# Tuning a nanobody against a nitrite reductase subunit

Our target is the small subunit of the NAD(P)H-binding nitrite reductase from Actinomycetes.

Target: MTTSTPPIPTTPTQAGPDIEPAWTAVCRYEELAPERGVAALVGGTQVALFRAYDGRLYAIGNQDPFTGAWVLSRGIVGTRGPRPTVASPLHKQVFDLGTGECLDEEGVAVPVYEIRERAGTVEVKVA

Starting nanobody, numbered sequentially along the chain: QVQLVESGGGLVQAGDSLRLSCAASGRTSNFVATGWFRQALGKEREFVAVIMSTGNKTYYTDSVKGRFTISRDNAKNTVYLQMNSLKPEDTAVYYCARSPVGNVKLFRRGLGADYWGQGTQVTVSS

This is the structural model for those sequences.
């Protein structure tokens, strides 16, 4: 039985630097181990992704603002009171995953990115 | 690509006010620190003020505290420097800078800033 294949769009949709940011699929939700980070490159931005013990998703910049090293995805996930956190593997400074603020030093923070799960797919929006 | 464009500079008298604007074009949601530096003729560029992406956190060099206020309008991707009670010593080219590195101590030294504007001249005559 012959079937015709519908035309596949050949024009990639690509946002330029001045166009509205779009959600980027990064991985499947089930691929994220609870309490572990992964690094992802999203539109040229290196993002650290975390799945907390309660299943919530967080996305922050991967660069440690104390050293400049791209390591926060390898940090130790935890909590400080109700706040989900990650401690840098290099100097153990602790960052609030929701706000990006360092909890150990005033005037230090990392960028926070929007993250969501849609039908099993983890998506991130970077500017 | 991100571009920073300063505006609002000019020639004013001592005691006057000016508001500088730093408009960012392009995608800007990944910056953590945006602020102002100035360079007077024959001098090193010096830190003036910075605002952090976490909202109300602002930091100033001592000589402008109480006279200058930095603020942000996220809807316009614009950072402002309101300069009141201007003095001849405030005469300089004012530069806007942005950093993805959220560390005020590093920012004050001009470290980690990845984008700089071309500058706007502020001249305060006595």
């Amino acid at each position: 039985m012959t079937t015709s294949t519908p035309p596949i769009p050949t024009t990639p949709t690509q946002a330029g630097p001045d166009i509205e940011p779009a959600w980027t699929a990064v991985c499947r939700y089930e691929e994220l181990a609870p309490e572990r980070g992964v690094a992802a490159l999203v539109g040229g931005t290196q993002v650290a992704l975390f799945r907390a013990y309660d299943g919530r998703l967080y996305a922050i910049g991967n660069q440690d603002p104390f050293t400049g090293a791209w390591v926060l995805s390898r940090g130790i996930v935890g909590t400080r009171g109700p706040r989900p956190t990650v401690a840098s593997p290099l100097h153990k400074q602790v960052f609030d995953l929701g706000t990006g603020e360092c909890l150990d030093e005033e005037g230090v923070a990392v960028p926070v990115y929007e993250i969501r799960e849609r039908a099993g797919t983890v998506e991130v929006k970077v500017a | 690509q991100v571009q920073l464009v300063e505006s609002g500079g000019g020639l004013v008298q001592a005691g006057d006010s000016l508001r500088l604007s730093c408009a960012a074009s392009g995608r800007t949601s990944n910056f953590v620190a945006t602020g102002w530096f100035r360079q007077a003729l024959g001098k090193e560029r010096e830190f003036v003020a910075v605002i952090m992406s976490t909202g109300n956190k602002t930091y100033y060099t001592d000589s402008v505290k109480g006279r200058f206020t930095i603020s942000r309008d996220n809807a316009k991707n614009t950072v402002y420097l309101q300069m009141n009670s201007l003095k001849p010593e405030d005469t300089a080219v004012y530069y806007c800078a942005r950093s993805p590195v959220g560390n005020v101590k590093l920012f004050r030294r001009g470290l980690g800033a990845d984008y700089w504007g071309q500058g706007t001249q502020v001249t305060v005559s006595s």

Every structure and binding outcome here comes from computation, and none has been measured.

## CDR1 and CDR2

We begin with R27D+T54A, and predicted binding is weaker. In CDR1, Arg27 rests against the target's terminal Ala127, a contact that aspartate gives up. In CDR2, Ala54 still meets target Glu101, as threonine does. The nanobody shifts, gaining a salt bridge from its Lys57 to target Glu106 but losing the hydrogen bond from its Asn103 to the backbone of target Pro65. Either mutation could be responsible. The starting design remains our template, the best design so far.

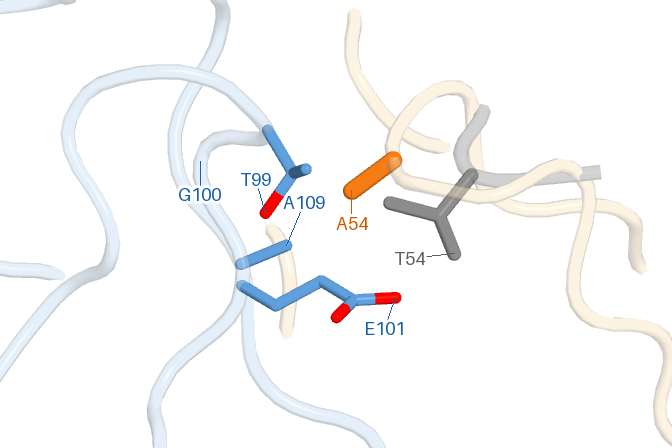
T54A is shown near target Glu101 and Ala109, with the old side chain gray, the new one orange and target residues blue. Here and below, any dashes link polar atoms that lie close in one sampled model; a bond that most other predictions lack is treated as absent in the text.

Next comes N30S+M52L, which strengthens predicted binding. Serine keeps the packing that Asn30 has against target Tyr113. In CDR2, Met52 only grazes target Gly107 through Ala109, whereas leucine settles against Gly107, and the binder's Thr54 picks up target Ala109. Branched leucine may fit this stretch better, though we cannot separate the two mutations. Both enter the template.

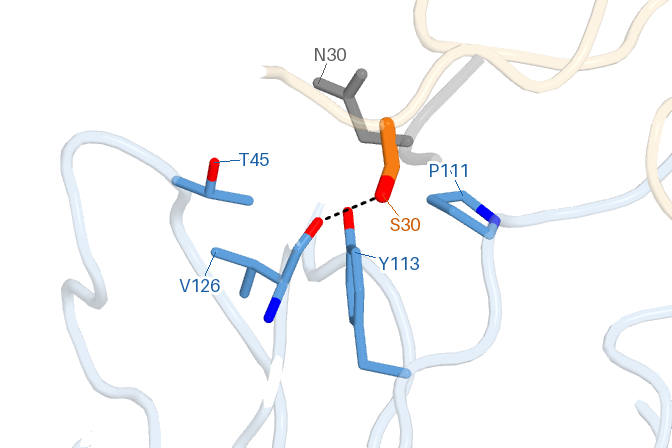
N30S appears with target Thr45, Pro111, Tyr113 and Val126.

## The middle of CDR3 and the neighboring loops

With T28L+G102R, predicted binding is much weaker. In the template, Thr28 of CDR1 just brushes target Ala127, while Gly102 of CDR3 forms a backbone-to-backbone hydrogen bond with Ala109, in a target strand. The variant cannot be placed reliably, so its contacts are unknown. Such close backbones plausibly leave little room for arginine.

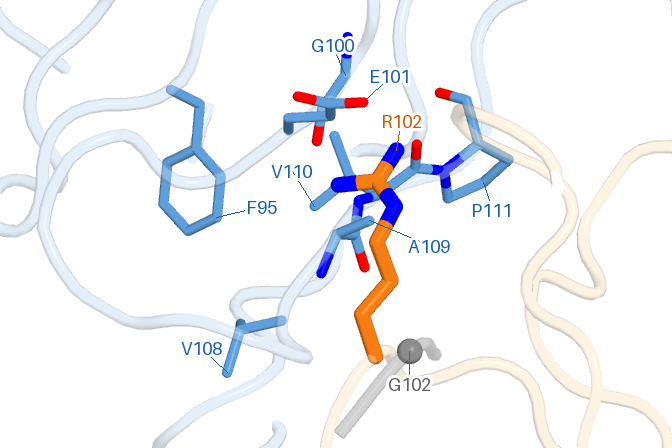
G102R is laid onto the earlier design's pose, near target Val108, Ala109 and Val110.

What about G102T alone? Predicted binding again falls sharply, and no dependable pose emerges. This time the loss belongs to one position. Glycine has no side chain and adopts backbone angles that threonine resists, and either property could matter for pairing with target Ala109.

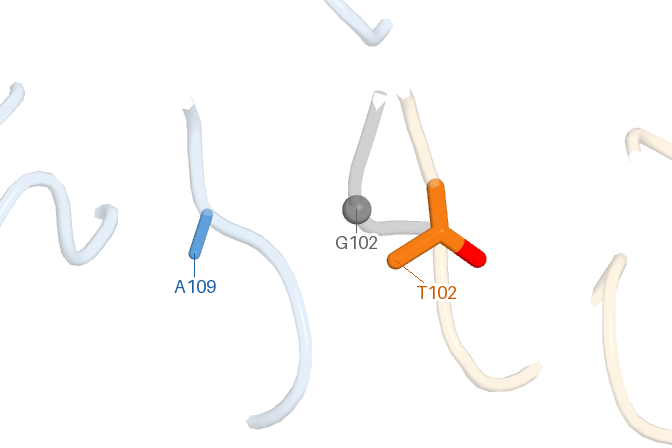
G102T is shown beside target Ala109.

The variant S30N+K105Y gives far weaker predicted binding. The restored Asn30 lies against target Thr45 instead of Tyr113. In CDR3, Lys105 loses its salt bridge to target Glu105, and the tyrosine hydrogen-bonds to the backbone of target Glu106. Binder Val101 also loses touch with target Gln63. Removing a positive charge beside an acidic loop is a plausible cost, although this pair cannot prove it.

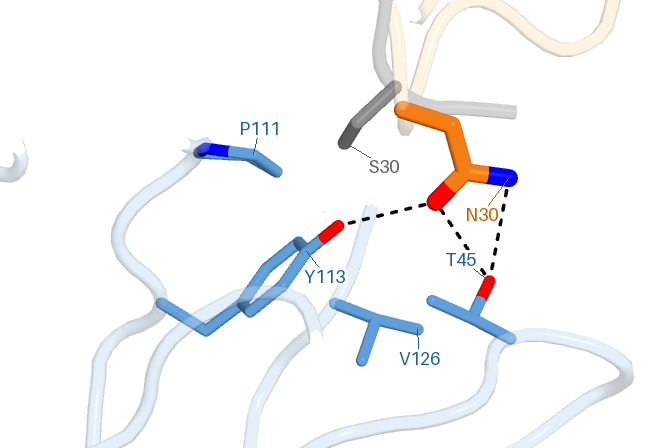
S30N is drawn among target Thr45, Pro111, Tyr113 and Val126.

Now take L106R, further along CDR3: predicted binding is stronger. Leucine makes only glancing contact with target Pro65, and arginine skims both Pro65 and Phe66. Those contacts hardly explain the gain, though extra positive charge may suit the acidic surface nearby. We carry Arg106 forward.

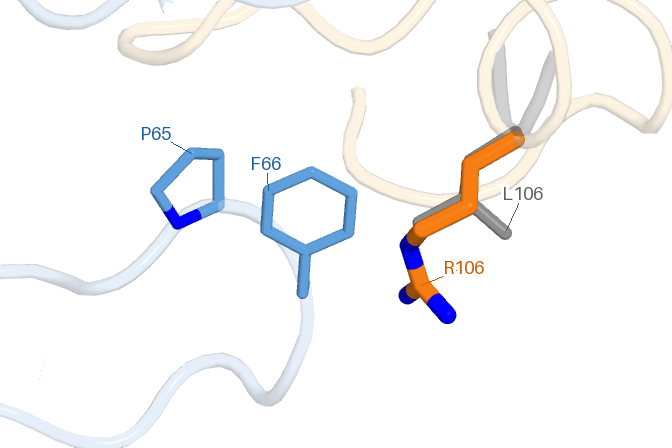
L106R appears next to target Pro65 and Phe66.

For V101H, also in CDR3, predicted binding drops steeply. Valine nestles against target Gln63 and Pro65. Histidine keeps Gln63 and even adds a hydrogen bond to it, but loses the proline. A compact nonpolar side chain seems to suit that ring, and a new hydrogen bond need not repay lost packing.

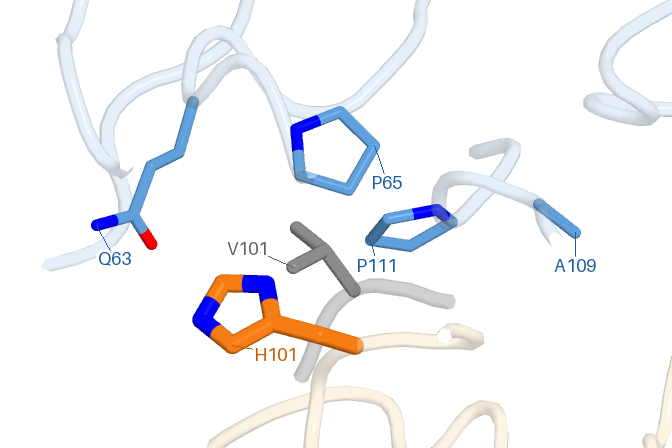
V101H is shown with target Gln63, Pro65, Ala109 and Pro111.

Y59K+V104H makes predicted binding much weaker. In the template, Tyr59 of CDR2 hydrogen-bonds to target Glu106 and lies over Glu106 and Gly107. Val104 of CDR3 presses against that same glycine and pairs with its backbone. The variant has no trustworthy pose, perhaps because it disturbs two holds on one target loop.

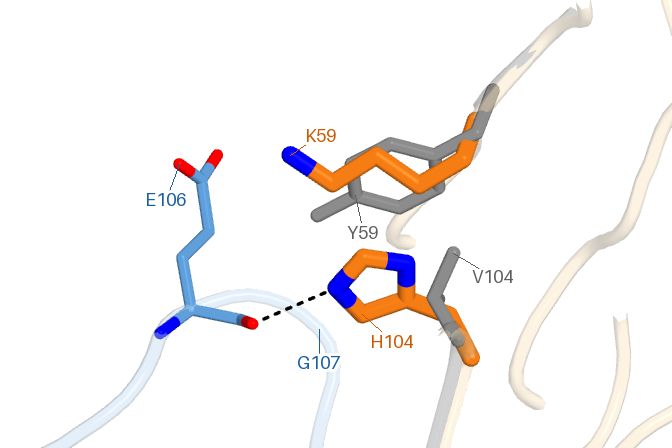
Y59K+V104H is drawn with target Glu106 and Gly107.

## The flanks of CDR3 and the target strand

We move to P100N+A113V, both in CDR3, and get stronger predicted binding. Pro100 lightly touches target Gln63 and Pro111, and asparagine grazes only Pro111. Binder position 113 has no lasting contact before or after. Elsewhere, the binder's Ser30 regains its packing against target Tyr113. The effect may be indirect, through loop shape, but the contacts leave it unexplained. Both mutations join the template.

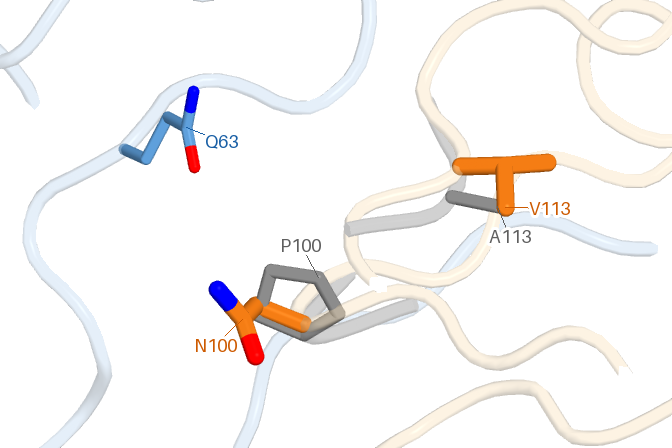
P100N+A113V is shown with target Gln63.

With L52P+N100D, predicted binding is far weaker, and the complex cannot be modelled with confidence. The template's Leu52 sits on target Gly107, while its Asn100 scarcely reaches target Pro111. Proline could distort the CDR2 backbone, and aspartate brings negative charge toward an acidic site. Either could account for the loss.

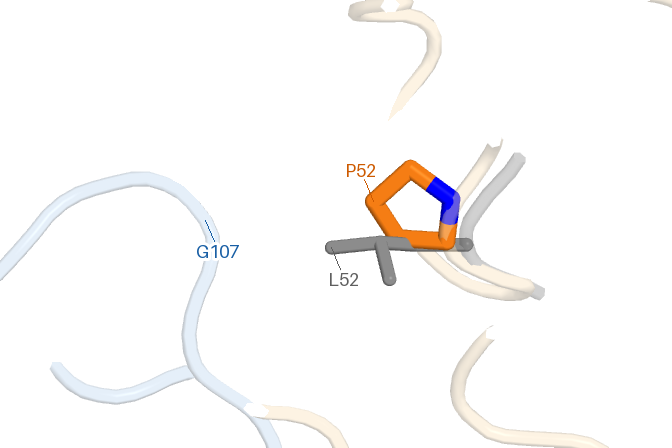
L52P appears beside target Gly107.

Predicted binding for S29P+G102S is also much weaker. In CDR1, Ser29 hydrogen-bonds to the backbone of target Val126 and touches Ala127, while proline holds neither. Ser102 keeps the backbone bond to target Ala109, packs against it, and adds a hydrogen bond to the backbone of target Gly107. Despite those additions, the pair loses ground, possibly through the missing CDR1 contacts or strain from replacing glycine.

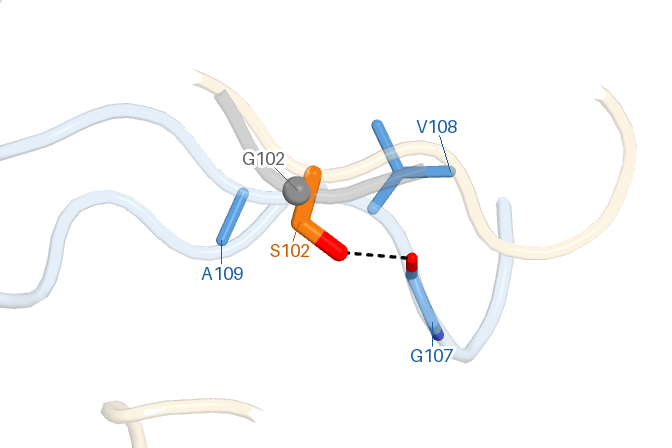
G102S is drawn with target Gly107, Val108 and Ala109.

Then we have S29D+L52R, which greatly weakens predicted binding. It alters both the serine that bonds to target Val126 and the leucine that covers target Gly107, and no reliable placement results. Arginine may be too long and polar for the leucine's spot, but the aspartate could contribute too.

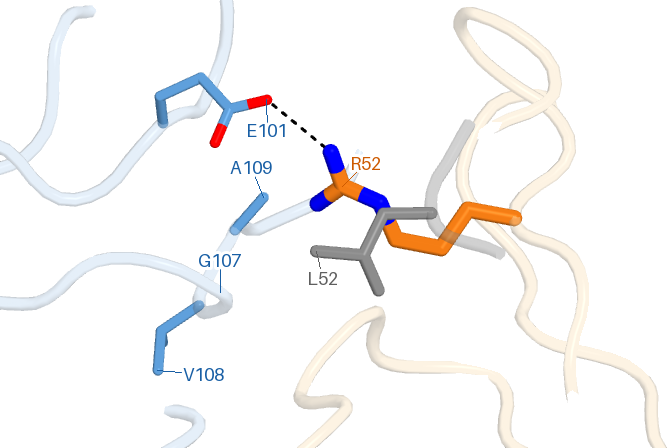
L52R is shown near target Glu101, Gly107, Val108 and Ala109.

S99G, near the start of CDR3, leaves predicted binding about the same. Neither serine nor glycine makes a consistent target contact. The hydrogen bond from binder Ser29 to target Val126 disappears, which suggests that it contributes little. We keep the template.

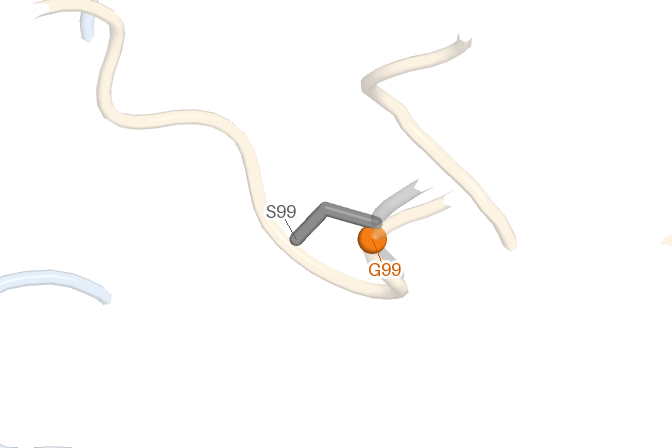
S99G is shown with no target residue close enough to draw.

## CDR1 at the target's C terminus, with CDR2 and CDR3

For S30N+N56D, predicted binding is essentially unchanged. Asn30 retains the packing against target Tyr113 and adds a hydrogen bond to the backbone of target Val112. Position 56 in CDR2 has no stable contact with either side chain. The pose moves and binder Ser29 loses its bond to target Val126, so small gains and losses may cancel. Neither mutation is kept.

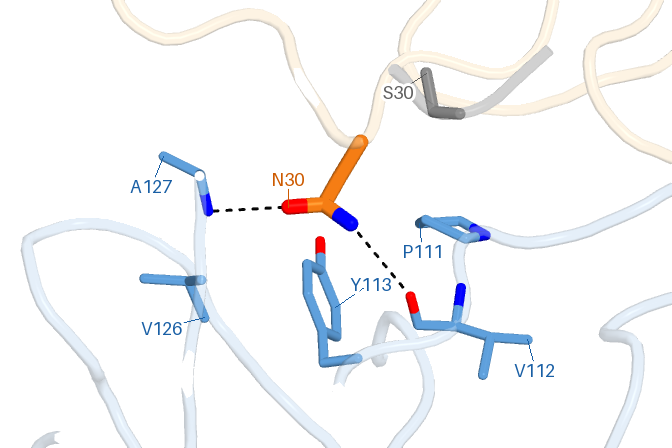
S30N appears with target Val112, Tyr113, Val126 and Ala127.

With S29F+S30D, predicted binding holds roughly level. Phe29 still touches target Ala127 but lacks serine's bond to Val126, and Asp30 lets go of target Tyr113 as the nanobody repositions. This edge of the interface looks forgiving. The template stays.

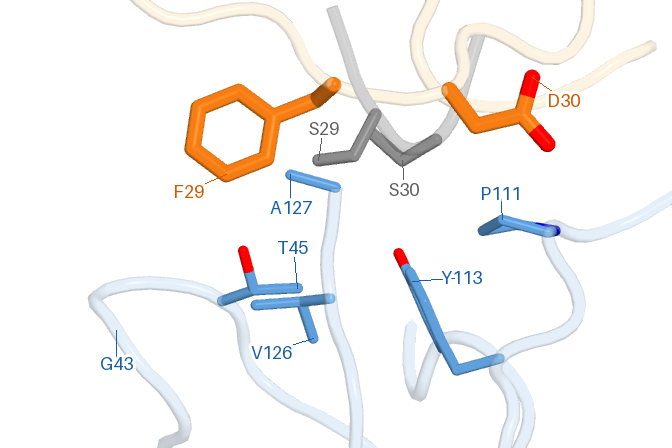
S29F+S30D is drawn near target Thr45, Tyr113, Val126 and Ala127.

R27L+N103S yields much weaker predicted binding. In CDR1, position 27 swaps a faint contact with target Ala127 for one with Ile19. In CDR3, Asn103 bonds to the backbone of target Pro65 and leans on Val108, whereas serine merely brushes target Gly107. In the shifted pose, binder Thr54 gains a bond to the backbone of target Thr99, but binder Ser29 loses its bond to target Val126, and binder Val101 leaves target Gln63. Serine may be too short to bridge the two target segments, though its effect is not isolated.

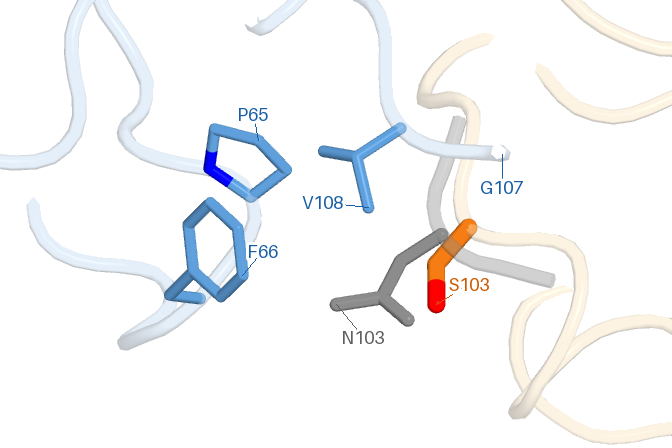
N103S is shown with target Pro65, Phe66, Gly107 and Val108.

S30N+K57H makes little difference to predicted binding. Asn30 again bonds to the backbone of target Val112 while staying against Tyr113, and binder Ser29 loses its bond to target Val126. In CDR2, Lys57 forms a salt bridge with target Glu106, while histidine only skims target Glu101. That bridge appears dispensable here, or its loss is offset. We retain the template.

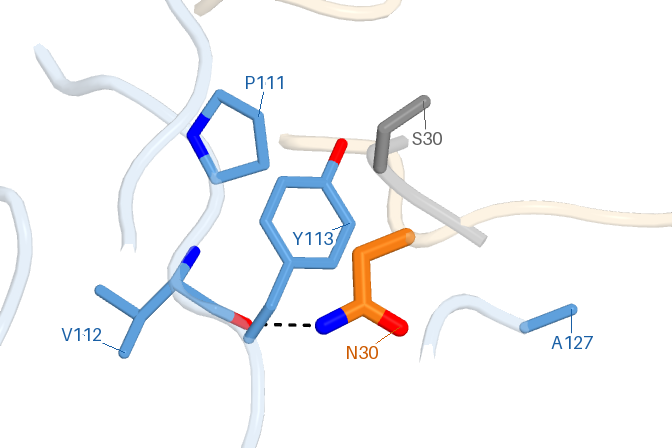
S30N is shown near target Val112 and Tyr113, with the old binder laid onto the new pose.

## The whole interface

The best design carries N30S+M52L+P100N+L106R+A113V. Its predicted binding is much stronger than the starting design's, and its interface is modelled with confidence.

Final nanobody: QVQLVESGGGLVQAGDSLRLSCAASGRTSSFVATGWFRQALGKEREFVAVILSTGNKTYYTDSVKGRFTISRDNAKNTVYLQMNSLKPEDTAVYYCARSNVGNVKRFRRGLGVDYWGQGTQVTVSS

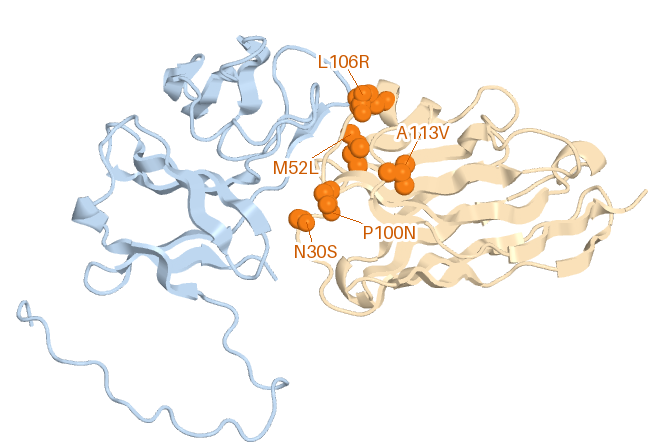
The whole complex shows the target in pale blue, the binder in pale orange and the side chains that differ from the start as orange spheres.

So what does this target want? The predictions favor a CDR3 that pairs backbones with it, through Gly102 to target Ala109 and Val104 to target Gly107. Around that pairing, they favor compact, nonpolar Val101 against target Pro65, Asn103 reaching the same proline's backbone, and positive charge at binder positions 105 and 106.

In CDR2, the favored design has hydrophobic Leu52 on target Gly107 and the aromatic, hydrogen-bonding Tyr59 at target Glu106. Support for these two, and for binder positions 103 to 105, comes from paired mutations, as does the benefit of the binder's Asn100 and Val113. In CDR1, Val32 covers target Ala109 through Pro111 but is never varied, while positions 29 and 30 tolerate several side chains.

The predictions argue against replacing the binder's Gly102 or putting histidine at its position 101. More tentatively, they discourage shortening its Asn103, removing the charge of its Lys105, or placing proline or arginine at its position 52. Above all, they favor preserving the close fit of CDR3 over adding hydrogen bonds to it.